A tryptophan flanked by two tyrosines marks the binding site on this target, the bacterial RNA polymerase subunit sigma-70.

Target: MEDNRIVDLYWTRNESAITETASKYGKYCYAIAYNILYNQEDADESVNDTYLSAWNAMPPHRPSILSSFLGKITRRISLKKWRDSHRDKRGGGEVSLALDELSECVPSNVMVEEEIIAAELSKELNLFIANLPTTERKVFLCRYWYLDSIEQISADFCFSNSKVKSMLHRTRAKLLSHLKKEGVV

Starting nanobody: EVQLVESGGGLVQPGGSLRLSCAASGFTLWGYDMSWVRQAPGKGLEWIGRIEIRGRTQYNPSLESLVTISRDNSKNTLYLQMNSLRAEDTATYYCAREEFSIFGLGSGSIFGVWGQGTTVTVSS

That tryptophan is target W145, with residues numbered sequentially along each chain. All structures and binding outcomes here come from computation, not measurement. Each round edits the running best, initially the starting nanobody.

## Round 1

In the binder's CDR3, I102 touches target I129 and F140, and F111 touches target I65. What does I102L+F111V do?

Result: Predicted binding is about the same, so neither edit is kept. Binder L102 meets target L125, F140, Y144 and W145, while V111 only grazes target S64. Gains and losses may cancel.

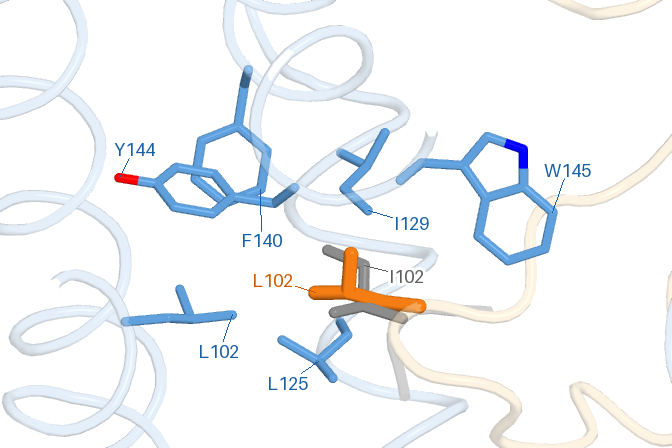
I102L, old side chain gray and new orange, with target L125, I129, F140, Y144 and W145 in blue. The close-ups each come from a single predicted structure, whose polar contacts are dashed; the discussion ignores those that don't recur across predictions.

## Round 2

Binder G31, in CDR1, hydrogen-bonds through its backbone to target R137. F100, in CDR3, does likewise to target N126 and lies against L141 and W145. How does G31Y+F100Y fare?

Result: The pair is computed to be neutral and is dropped. Y31 hydrogen-bonds to target T134. Y100 retains target N126 and L141, suggesting another aromatic ring can serve here.

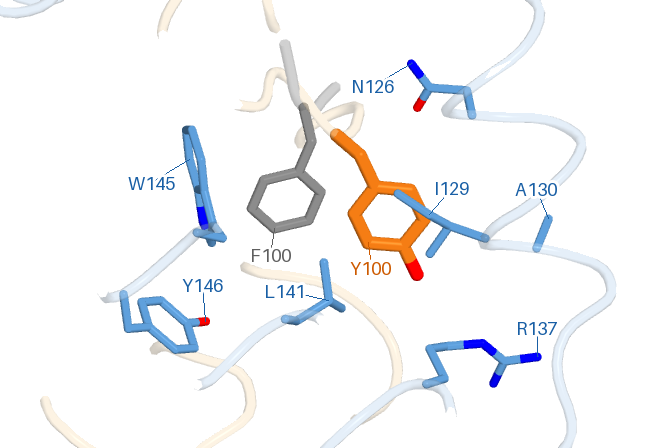
F100Y with target N126, I129, L141 and W145.

## Round 3

In CDR2, E52 rests on target Y146 and Q58 grazes target Y28. What follows from E52Y+Q58L?

Result: The variant is predicted to bind worse and is discarded. It cannot be placed reliably on the target, so contacts offer no explanation.

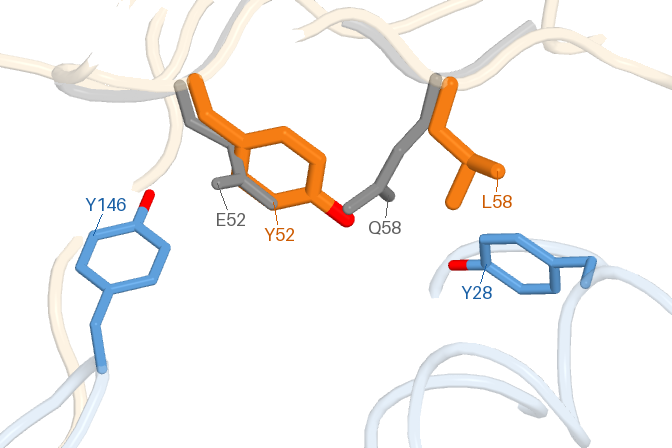
E52Y+Q58L with target Y28 and Y146.

## Round 4

In CDR3, G104 brushes target R76 and L79, and G106 brushes target S122. Does G104Q+G106N matter?

Result: Predicted binding hardly moves, and the running best stands. Q104 touches target S122 and N106 finds no lasting partner, so these side chains apparently add little.

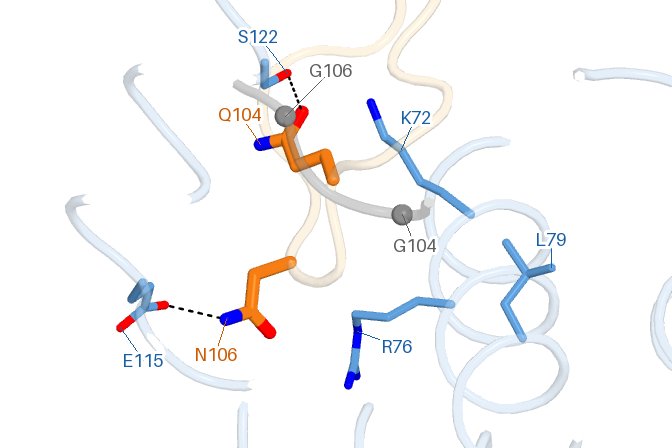
G104Q+G106N with target R76, L79 and S122.

## Round 5

R54, in CDR2, salt-bridges to target D148 and touches C142 and Y146. Binder F100 engages target N126, L141 and W145. What about R54W+F100G?

Result: This is a poorer predicted binder, with no dependable pose, and is dropped. Losing either the salt bridge or the phenyl ring could be responsible.

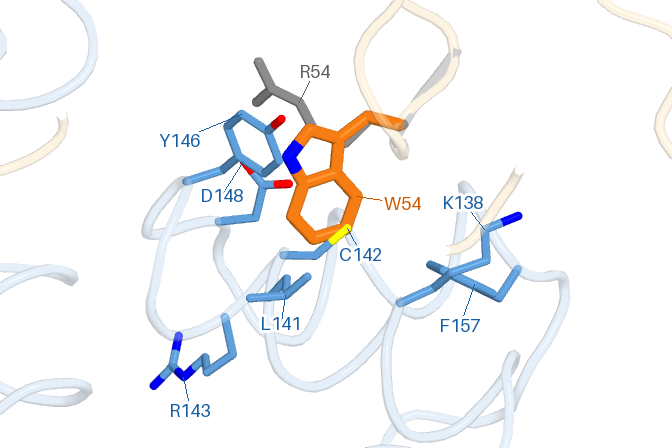
R54W, laid onto the earlier design's pose, with target C142, Y146 and D148.

## Round 6

In CDR3, L105 touches target A118, its backbone hydrogen-bonding to S122, and I110 lies against target S68 and K72. What does L105G+I110N change?

Result: Predicted binding stays level, and neither edit is kept. G105 skims target R76, while N110 hydrogen-bonds to target K72, perhaps offsetting lost packing. Binder F100 loses its bond to target N126.

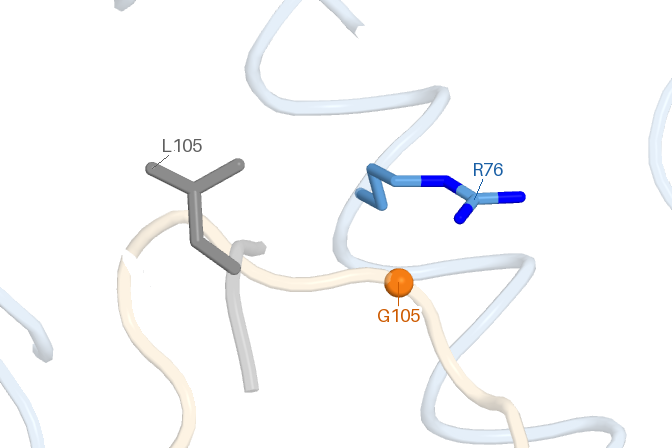
L105G near target R76, with the old binder laid onto the new pose.

## Round 7

D33, in CDR1, hydrogen-bonds to target Y146. F103, in CDR3, sits against target L99, L102 and V106. How does D33Y+F103W compare?

Result: The pair is computed to be unfavorable and is discarded. The larger side chains might crowd the interface, but no reliable pose is available to show it.

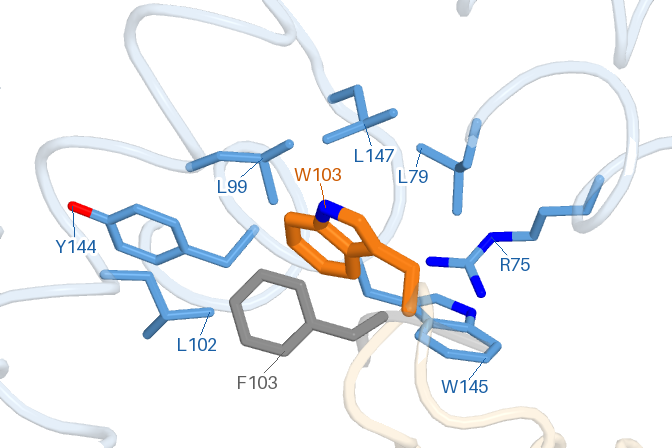
F103W with target L79, L99, L102 and Y144.

## Round 8

Y32, in CDR1, leans on target R137, and binder R54 contacts target C142, Y146 and D148. What happens with Y32L+R54Y?

Result: The edits are predicted to weaken binding and are dropped. The pose is uncertain, but both replacements of R54 accompany a decline, hinting that its salt bridge matters.

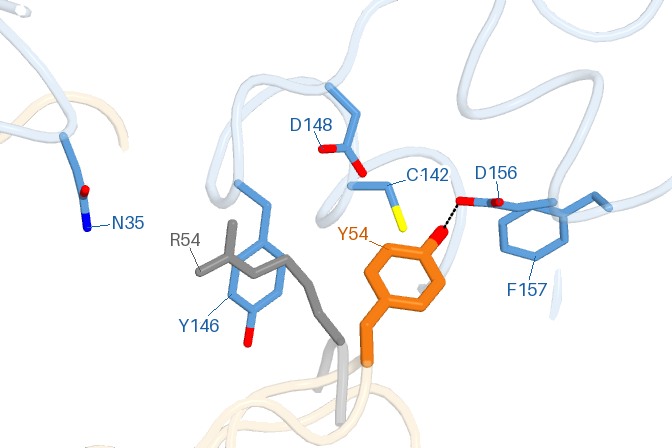
R54Y with target C142, Y146 and D148.

## Round 9

W30, in CDR1, lies against target T134 and K138. S101, in CDR3, grazes target R75, S122 and W145. What does W30D+S101D do?

Result: The variant is predicted to bind far better and becomes the running best. D30 salt-bridges to target K138, which no longer sits near the like-charged binder R71. The D101 backbone hydrogen-bonds to target R75, and binder D33 and I53 gain hydrogen bonds to target W145 and Y146, respectively. Acids plausibly suit these basic surroundings, though neither edit can be credited alone.

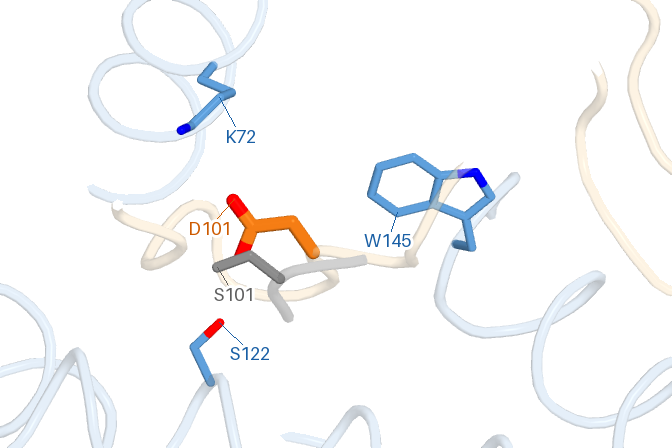
S101D with target K72, S122 and W145.

## Round 10

The backbones of binder G31 and G104 now hydrogen-bond to target R137 and R76, respectively. How does G31E+G104E fare?

Result: It is computed to be neutral and is not kept. E31 hydrogen-bonds to target T134 and E104 salt-bridges to target R75. Binder D33 and D101 lose their bonds to target W145 and R75, possibly an even trade.

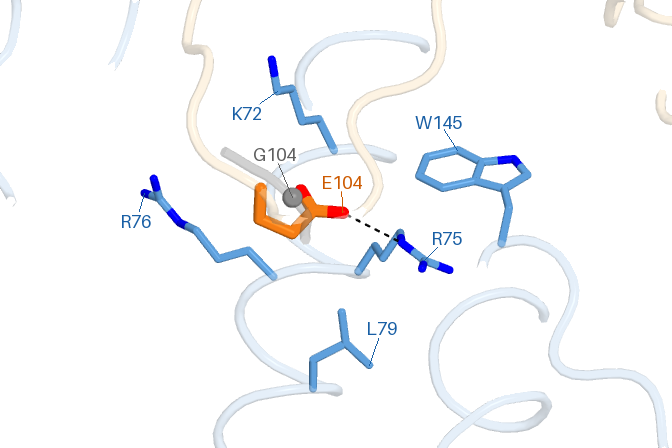
G104E with target R75, R76 and L79.

## Round 11

Binder E52 touches target Y146, and the backbone of G108, in CDR3, hydrogen-bonds to target K72. What comes of E52D+G108Y?

Result: Predicted binding is similar, leaving the running best unchanged. D52 still touches target Y146, and Y108 reaches target H61, F69 and I73. The contacts do not explain why this extra packing brings no gain.

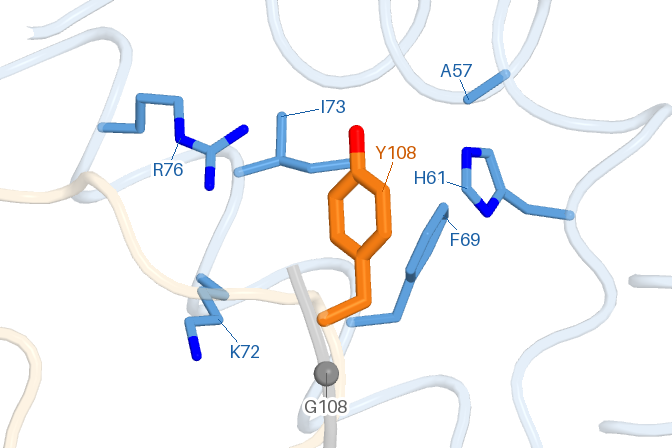
G108Y near target H61, F69 and I73, with the old binder laid onto the new pose.

## Round 12

Binder G31 has its backbone bond to target R137, and binder F111 rests on target I65. Does G31D+F111D shift anything?

Result: Predicted binding holds steady, and both edits are dropped. D31 adds a salt bridge to target K138, while D111 leaves target I65. With binder D30 already beside that lysine, another acid may be redundant.

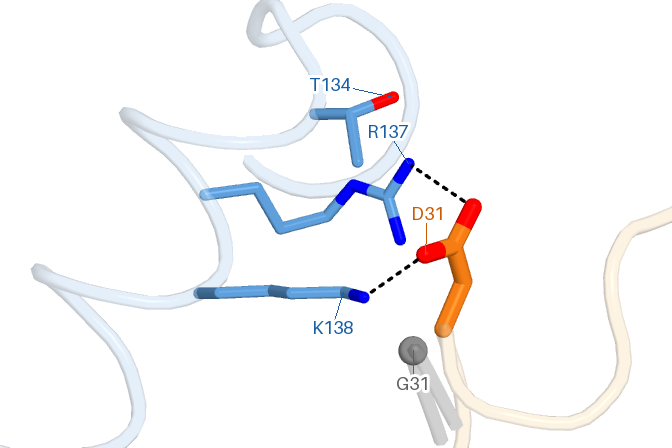
G31D with target T134, R137 and K138.

## Round 13

Binder D33 hydrogen-bonds to target W145 and Y146, and binder E52 touches that same tyrosine. What about D33E+E52D?

Result: The swap is computed to be neutral and is set aside. Both acids keep their partners, suggesting that either length fits.

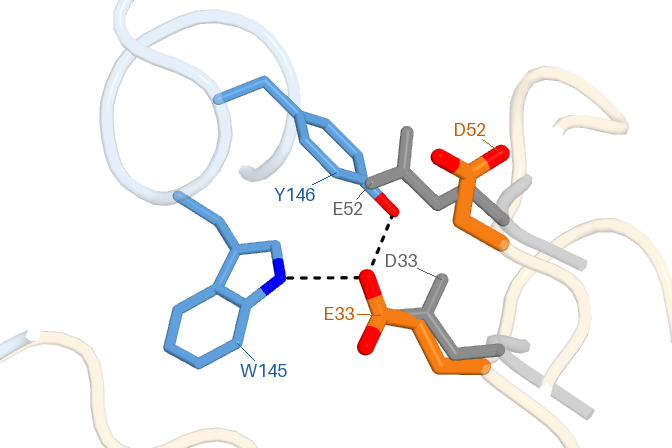
D33E+E52D with target W145 and Y146.

## Round 14

Binder F100 nestles against target I129, L141 and W145, with a backbone bond to N126. Binder L105 touches target M111, A118 and L121, with a backbone bond to R76. How does F100L+L105M compare?

Result: It is a far poorer predicted binder and is discarded. L100 loses target W145 and N126, and M105 makes only glancing contact. Round 6 tolerates losing both L105 and the N126 bond, albeit in an earlier design, so the missing aromatic ring seems the likelier cause.

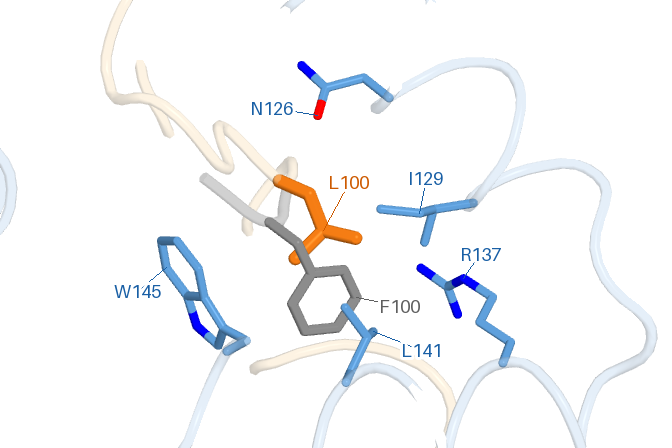
F100L with target N126, I129, L141 and W145.

## Round 15

Binder G31 and G106 make backbone hydrogen bonds to target R137 and K72, respectively. What follows from G31L+G106A?

Result: The pair is predicted to strengthen binding and joins the running best. Both bonds persist, and L31 settles against target T134, R137 and K138. Leucine may suit the nonpolar parts of those side chains, while alanine may steady CDR3.

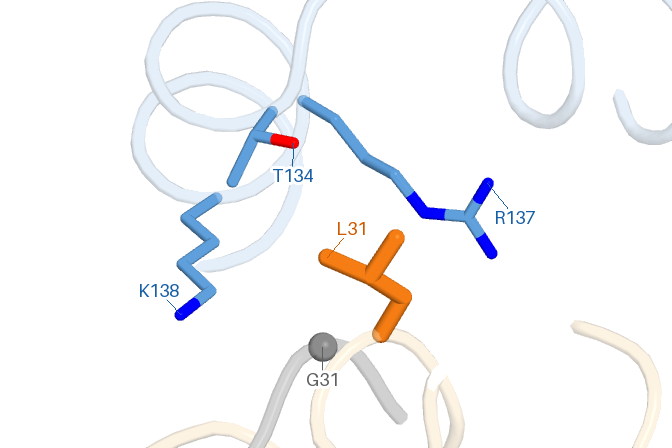
G31L with target T134, R137 and K138.

## Round 16

Binder I102 now touches target L125, Y144 and W145, with a backbone bond to R75. Binder I110 only skims target S68 and K72. What does I102L+I110G do?

Result: This better predicted binder becomes the running best. Binder L102 keeps the backbone bond and fits against target F140, Y144 and W145, while G110 makes no lasting contact. Binder W47 and R50 gain contacts with target S67 and Y28. Since I102L also appears in the neutral round 1, the gain may depend on I110G or the intervening edits.

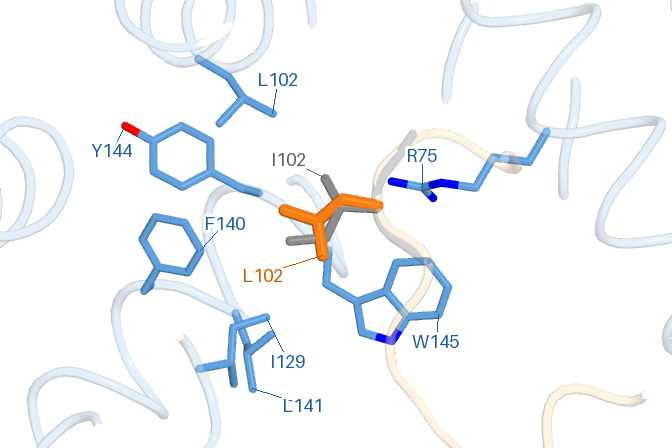
I102L with target R75, F140, Y144 and W145.

## Round 17

Binder L31 lies against target T134, R137 and K138, and binder L105 against target A118. How does L31W+L105D fare?

Result: The variant is predicted to bind worse and is dropped. W31 loses target K138, and D105 merely brushes target R76, A118 and S122. The bulky ring may fit less well, or a charge may be costly beside that alanine.

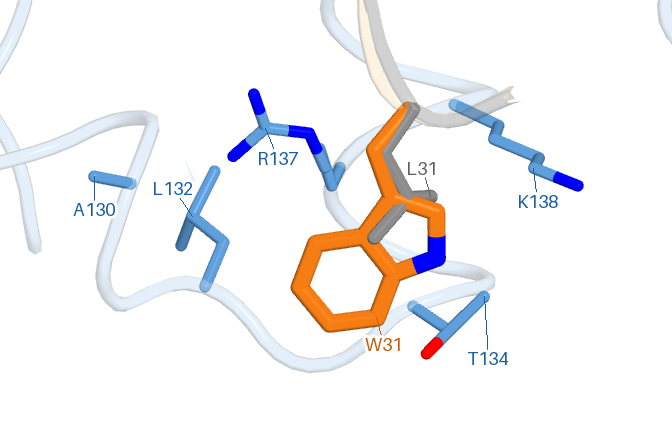
L31W with target T134, R137 and K138.

## What this target wants

The overall best comes from round 16. It carries W30D+G31L+S101D+I102L+G106A+I110G and is predicted to bind far better than the start, with a confidently modelled interface.

Final nanobody: EVQLVESGGGLVQPGGSLRLSCAASGFTLDLYDMSWVRQAPGKGLEWIGRIEIRGRTQYNPSLESLVTISRDNSKNTLYLQMNSLRAEDTATYYCAREEFDLFGLASGSGFGVWGQGTTVTVSS

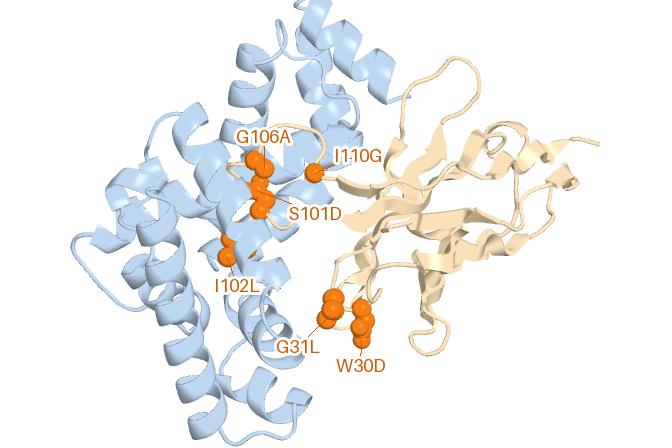
The final complex, target pale blue and binder pale orange, with side chains that differ from the start as orange spheres.

The predictions favor a hydrophobic CDR3 core: an aromatic ring at binder position 100, leucine at 102 against target F140, Y144 and W145, and phenylalanine at 103 among target L79, L102, V106, M111, L121 and L125. Framework V37, L45 and W114 cover target I65.

Around this core, they favor paired edits whose members are never tested alone: aspartates at binder 30 and 101, the former facing target K138; leucine at 31 with alanine at 106; and glycine at 110 alongside leucine at 102. They also support keeping acids at binder 33 and 52 beside target Y146, and arginine at 54 opposite target D148.

The predictions argue most against removing the ring at binder 100. Aromatic replacements at 33, 52 or 54, tryptophan at 31 or 103, and aspartate at 105 also appear in poorer predicted binders, though each shares the blame with another edit.